The target is a PTS EIIA type-2 domain-containing protein from Endozoicomonas: MLKQENVILDVNASSKEALFESISKVALETGVVADAGAFVEGLKAREAVSSTGFMDGFAIPHCKSATVKDPAVFFIRLQEGIEWGLTDNTSAQYMFCLAISDSDDGSQLKVLSKLSRKLVHADFRSQLKTADSSADIVEIVNQAIC

The starting design is a 75-residue minibinder with two helices: SSSLRRLLREALRELREEVKEVEKEYRRKLRKNPKDAERARREIRELRLGYRRAKRIITILYGEYIESEEEEEEQ

The site on the target combines helical residues (Leu109, Leu112, Ser113, Ser116, Arg117, Val120), strand residues (His62, Lys64, Ile100) and loops bearing Phe54, Met55, Asp104 and His121. All structures and binding effects here are computed, and only experiments could confirm them.

Each candidate is built on and compared with the incumbent, the best design so far, and is discarded unless it improves on it. Mutated residues belong to the binder, and the partners they touch belong to the target.

Is binding lost with L49F/R53S? On the second helix, Leu49 rests on Met55, while Arg53 touches Phe54 and hydrogen-bonds to Thr87.

Prediction: No, it's preserved. Phe49 also reaches Thr87 and Asp88, and Ser53 bonds to the Phe54 backbone instead of Thr87, apparently an even trade.

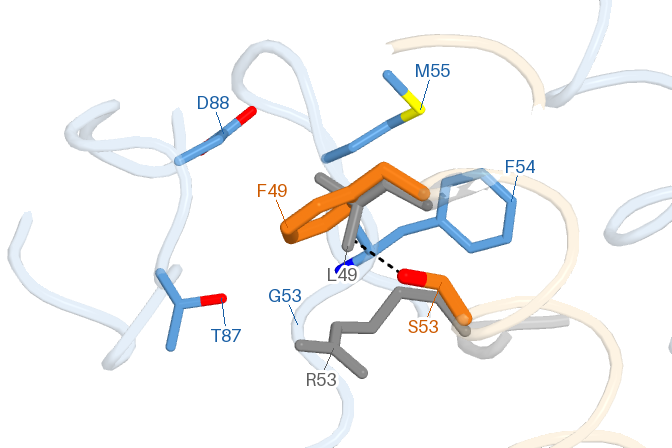
L49F/R53S near target Phe54, Met55, Thr87 and Asp88, with old side chains gray, new ones orange and target residues blue. The close-ups each come from a single predicted structure, whose polar contacts are dashed; the text counts only contacts that most of the models share.

Is L7H/L15F/Y65I an upgrade for binding? On the first helix, Leu7 grazes Lys110 and Leu15 meets Arg117. Tyr65, on the second, lies against Lys64, Ile100, Asp104 and Leu109 and bonds to the Ser101 backbone.

Prediction: No, it's a large downgrade. His7 has no lasting partner, Phe15 adds Ser116, and Ile65 keeps only Lys64. Losing tyrosine's broad ring and hydroxyl is the likeliest cause.

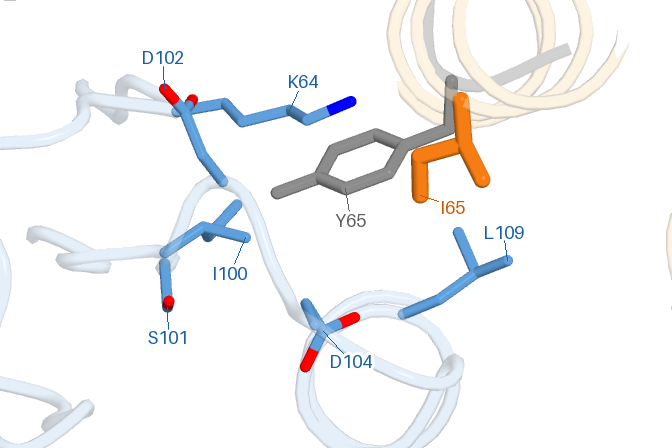
Y65I near target Lys64, Ile100, Asp104 and Leu109.

Suppose G50M/I60T were introduced. What would happen to binding? Gly50 skims Phe54, Met55 and Val120, and binder Ile60 skims Arg46 and Ser50.

Prediction: Probably little change. Met50 settles against Phe54, Met55, Leu119 and Val120, while Thr60 remains peripheral. Losses elsewhere, including binder Glu18's salt bridge to Arg117, may offset the hydrophobic gain.

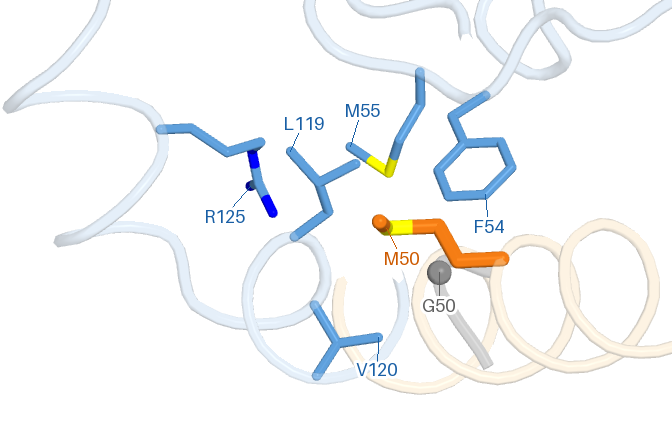
G50M near target Phe54, Met55, Leu119 and Val120.

How does Y51F/Y65K look for binding? Tyr51 only brushes Val120, whereas Tyr65 spans Lys64, Ile100, Asp104 and Leu109.

Prediction: Poor; binding deteriorates. Phe51 is equally marginal. Lys65 keeps Leu109 and bonds to the Asp102 and Asp104 backbones, but a thin, flexible chain probably cannot replace the ring's packing.

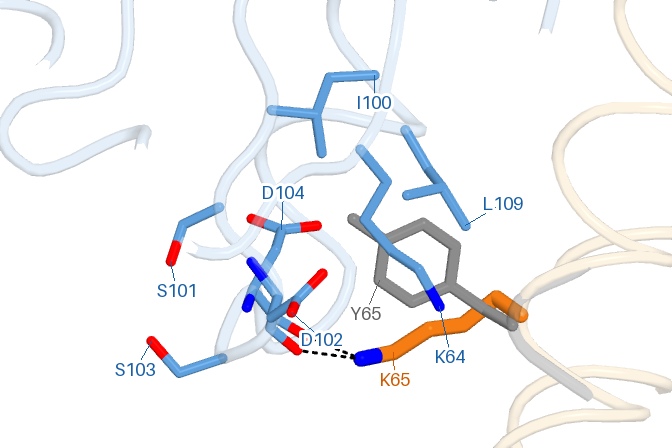
Y65K near target Ile100, Asp102, Asp104 and Leu109.

If R53W/I57N were made, would binding suffer? Arg53 engages Phe54 and Thr87, and Ile57 nestles against the target's Ile60 and Leu112.

Prediction: Yes, it would suffer. The binder shifts, with Trp53 reaching Ile60 and Leu112 and Asn57 turning to Arg46 and His62. The bulky ring may be displacing a polar residue ill suited to that hydrophobic patch.

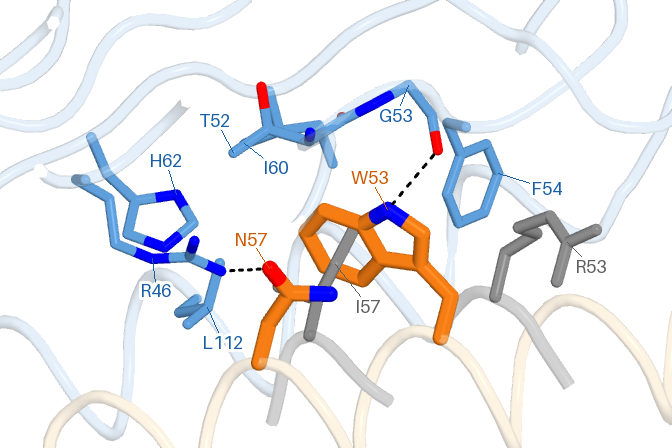
R53W/I57N near target Arg46, Phe54, Ile60, His62 and Leu112.

What is the binding consequence of E18L/R56Y? Glu18 forms a salt bridge with Arg117 and a hydrogen bond with His121, and Arg56 bonds to Ser50.

Prediction: Decline. Leu18 lies against Arg117, Val120 and His121, and Tyr56 against Ser50, without those polar links. Binder Tyr65 also loses Ile100 and Ser101, so the cause is hard to place.

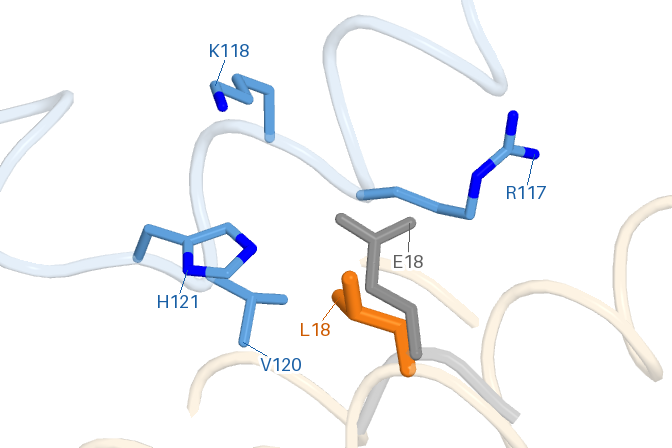
E18L near target Arg117, Val120 and His121.

Is binding lost with L7E/I57M? Leu7 is at the fringe of Lys110, and Ile57 sits on the target's Ile60 and Leu112.

Prediction: No, it's preserved. Glu7 stays at the fringe. Met57 keeps both hydrophobic partners and adds Thr52, suggesting that a longer nonpolar chain fits.

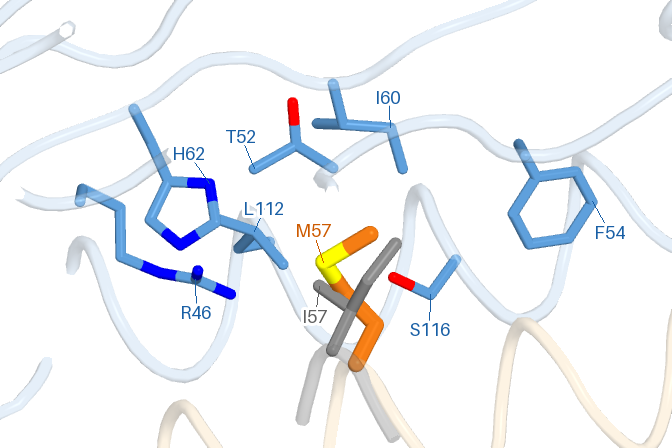
I57M near target Thr52, Ile60 and Leu112.

Is A54S/I58Y an upgrade for binding? Midway along the second helix, Ala54 touches Phe54 and Ser116, and Ile58 touches Ser113 and Ser116.

Prediction: No, it's a steep downgrade. Ser54 and Tyr58 form hydrogen bonds along the target helix, but position 54 leaves Phe54 and binder Ile57 leaves the target's Ile60. Added bulk and polarity probably spoil a close fit.

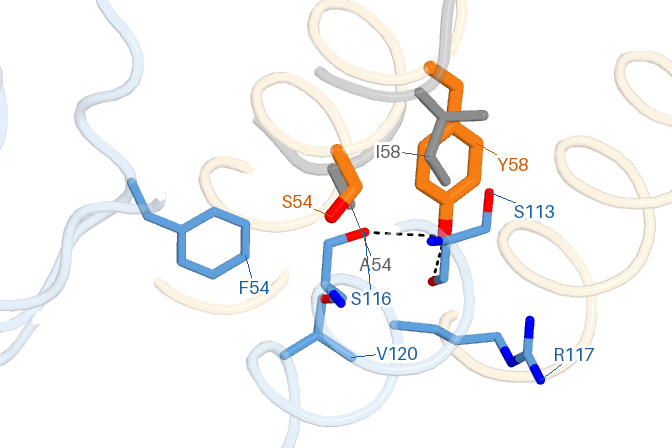
A54S/I58Y near target Phe54, Ser113 and Ser116.

Suppose S3R/E18Y were introduced. What would happen to binding? Ser3, near the binder's N-terminus, has no regular partner, and Glu18 holds Arg117 and His121.

Prediction: It would likely improve, making this the new incumbent. Arg3 bonds to the Asp105 backbone, Tyr18 spreads over Arg117, Lys118, Val120 and His121, and binder Val22 and Glu25 reach His121. Either mutation could be responsible for the gain.

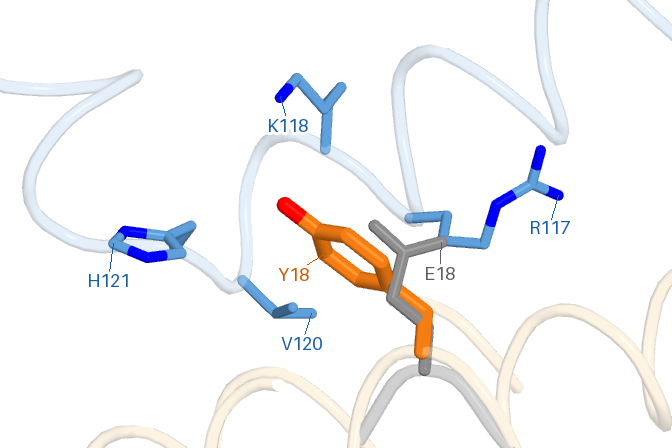
E18Y near target Arg117, Lys118, Val120 and His121.

How does E14L/Y18E/I57M look for binding? Glu14 is salt-bridged to Arg117, Tyr18 covers Arg117 and His121 along with Lys118 and Val120, and Ile57 meets the target's Ile60 and Leu112.

Prediction: Promising; binding improves, and this becomes the incumbent, retaining Arg3. Leu14 lies along Arg117, the restored Glu18 bonds to His121, and Met57 contacts Thr52, Ile60 and His62. Leucine may suit the nonpolar stem of arginine, though no mutation can be credited alone.

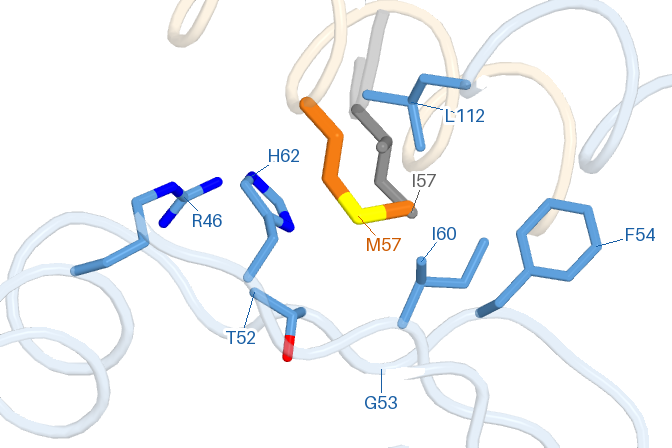
I57M near target Thr52, Ile60 and His62.

If L7I/A11E/E46M were made, would binding suffer? Leu7 now touches Gly106 and Lys110, and Ala11 has a backbone hydrogen bond to Ser113. Glu46 touches Met55 and bonds to the Asp56 backbone, close to the like-charged Asp88.

Prediction: No, it would hold steady. Ile7 meets Leu109 and Lys110, and Glu11 bonds to Ser113 and pairs with Arg117. Met46 rests on Met55 and Asp88, perhaps relieving repulsion at the price of a hydrogen bond.

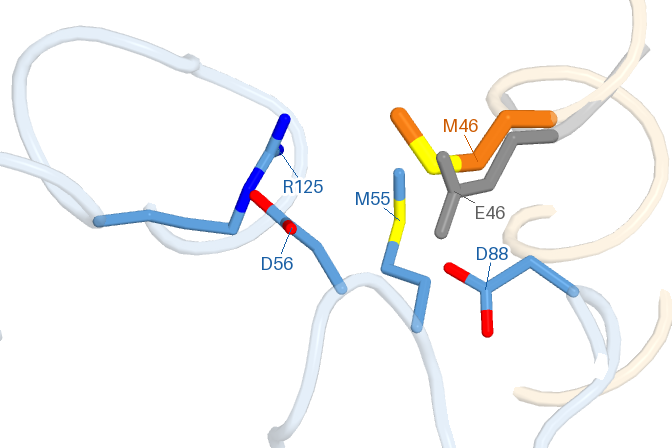
E46M near target Met55, Asp56 and Asp88.

What is the binding consequence of E18A/E64Q? Glu18 touches Arg117 and bonds to His121, while Glu64 hardly reaches Arg46 and Lys64.

Prediction: None. Ala18 retains only Arg117, and Gln64 stays marginal. The bond to His121 appears dispensable in this incumbent.

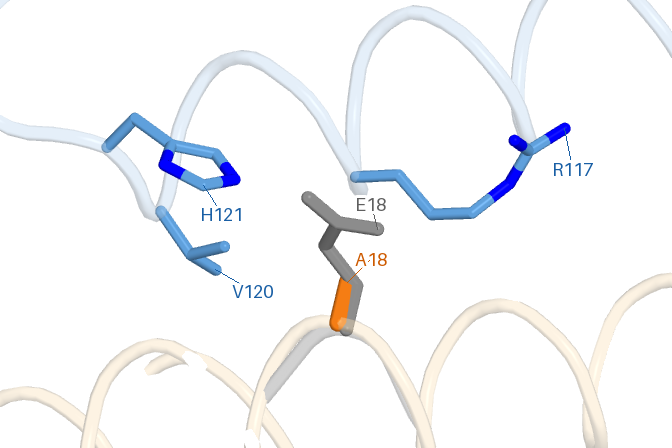
E18A near target Arg117 and His121.

Is binding lost with S2R/E46M/G50Q? Ser2 has no stable contact, Glu46 sits by Met55, Asp56 and Asp88, and Gly50 skims Phe54 and Met55.

Prediction: Yes, binding declines. Arg2 finds no partner, and Met46 touches only Asp88. Gln50 presses on Phe54 and Met55 and bonds to the Phe54 backbone, while binder Ile58 loses Ser113 and Leu61 loses Leu109. Since methionine was tolerated at both 46 and 50, the polar glutamine is the main suspect.

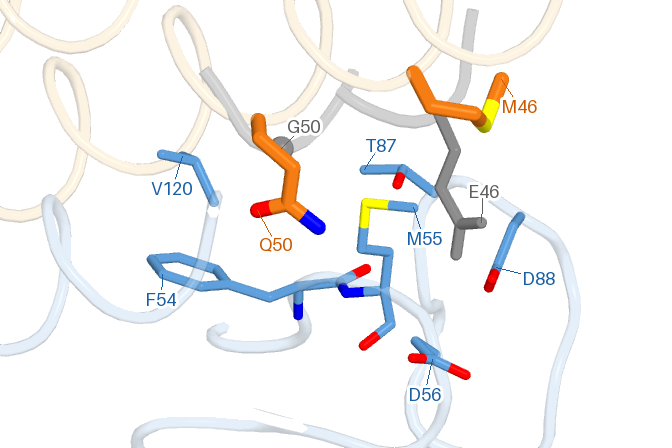
E46M/G50Q near target Phe54, Met55, Asp56 and Asp88.

Is L49G/G50Q/Y65D an upgrade for binding? Leu49 now rests on Thr87, and Gly50 faces Phe54 and Met55. Tyr65 covers Lys64, Asp104, Asp105, Gly106 and Leu109, bonding to Asp104 and the Gln108 backbone.

Prediction: No, it's a severe downgrade. The binder shifts, Gly49 scarcely reaches Thr87, Gln50 meets Met55, Leu119 and Val120, and Asp65 disengages. A short, negative side chain probably suits this acidic loop poorly, and glycine may also loosen the helix.

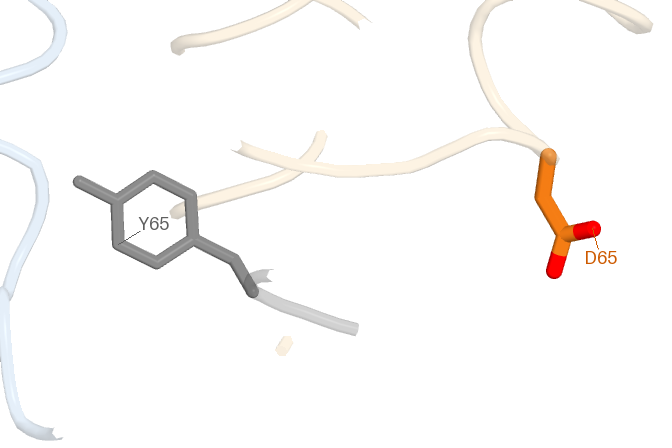
Y65D, with the old binder overlaid on the new pose and no target residue near enough to draw.

Suppose L14S/E18D/S68D were introduced. What would happen to binding? Leu14 and Glu18 lie on Arg117, Glu18 also bonds to His121, and Ser68 bonds to Lys64.

Prediction: It would probably weaken. Ser14 still touches Arg117, Asp18 pairs with it but leaves His121, and Asp68 loses Lys64. Because alanine was tolerated at 18, reduced nonpolar cover at 14 or the new charges seem likelier causes than the lost His121 bond.

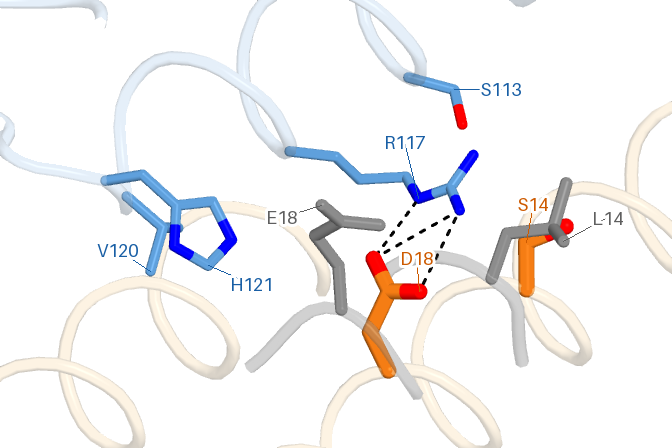
L14S/E18D near target Arg117 and His121.

How does L7I/A11E look for binding? Leu7 meets Gly106 and Lys110, and Ala11 bonds through its backbone to Ser113.

Prediction: Unremarkable, with binding essentially unchanged. Ile7 touches Leu109 and Lys110, and Glu11 again engages Ser113 and Arg117. The new salt bridge may merely repay the cost of displacing water from its charges.

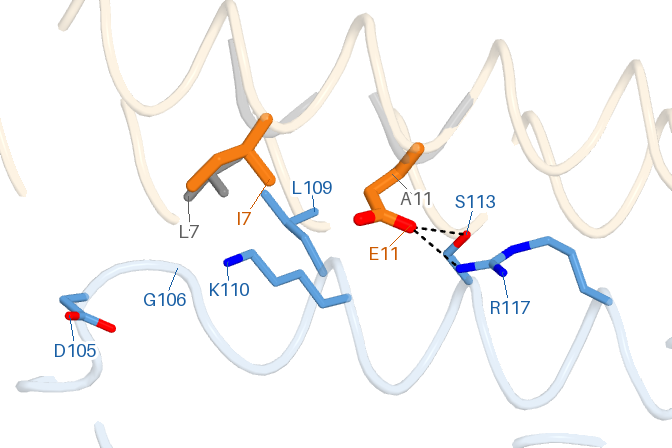
L7I/A11E near target Leu109, Lys110, Ser113 and Arg117.

If L7I/G50Q/Y65D were made, would binding suffer? Leu7 touches Gly106 and Lys110, Gly50 skims Phe54 and Met55, and Tyr65 lies across Lys64, the Asp104 loop and Leu109.

Prediction: Yes, it would suffer greatly. Ile7 takes up Leu109, Gln50 bonds to Thr87 and the Phe54 backbone, and Asp65 again has no lasting partner. The earlier Gln50 candidate that kept Tyr65 fell less far, which points toward the missing tyrosine.

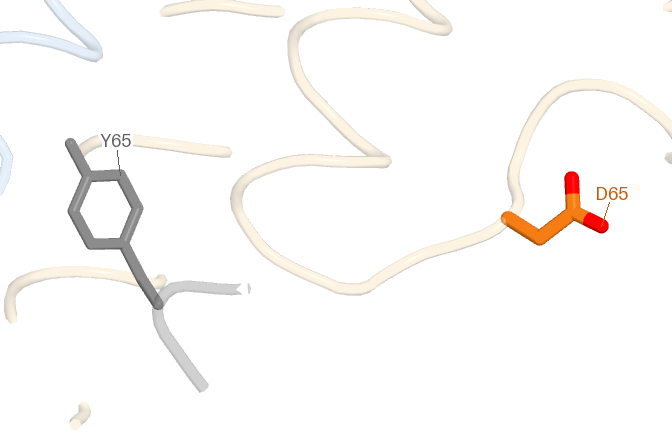
Y65D, with the old binder superimposed on the new pose and no target residue within drawing range.

What is the binding consequence of A11E/S68A/E74A? Ala11 meets Ser113, Ser68 bonds to Lys64, and Glu74 has no steady partner.

Prediction: None. Glu11 bonds to Ser113 and pairs with Arg117, Ala68 only brushes Lys64, and Ala74 stays clear. The serine's hydrogen bond seems minor, or is offset by Glu11.

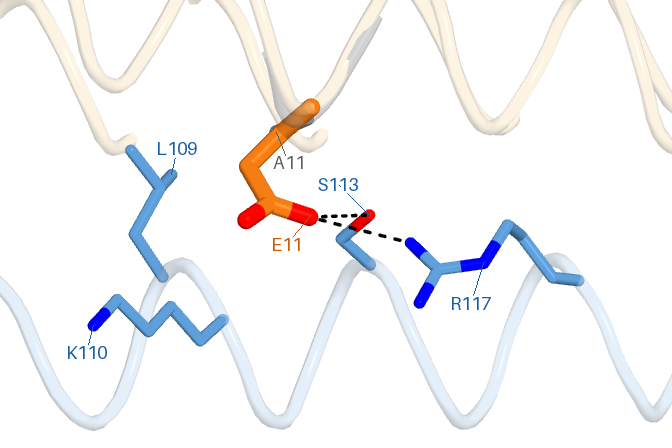
A11E near target Lys110, Ser113 and Arg117.

The best design overall carries S3R/E14L/I57M and is predicted to bind better than the start, with a confidently modelled interface: SSRLRRLLREALRLLREEVKEVEKEYRRKLRKNPKDAERARREIRELRLGYRRAKRMITILYGEYIESEEEEEEQ

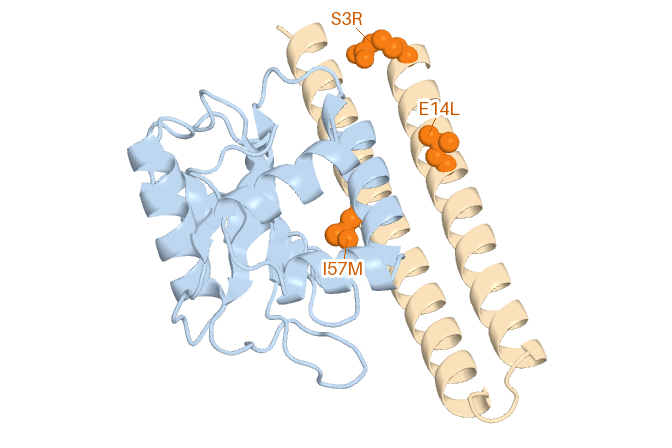
The final complex, with the target pale blue, the binder pale orange and side chains that differ from the start as orange spheres.

The predictions favor keeping binder Tyr65, whose ring and hydroxyl engage the target from Lys64 to Leu109. Every candidate replacing it fares worse, although each carries other mutations too. They also favor a nonpolar face on the second helix: small Ala54 against target Phe54, Met57 or Ile57 against target Ile60, Ile58 by target Ser113, and Leu61 by target Ile100 and Leu109. On the first helix, the favored combination places Arg3 at target Asp105 and Leu14 along target Arg117, while positions 11 and 18 tolerate some variety.

The models argue against aspartate at binder position 65, glutamine at 50, and the bulky and polar pairs R53W/I57N and A54S/I58Y. Extra hydrogen bonds or salt bridges do not reliably improve predicted binding, especially when they come at the expense of this packing.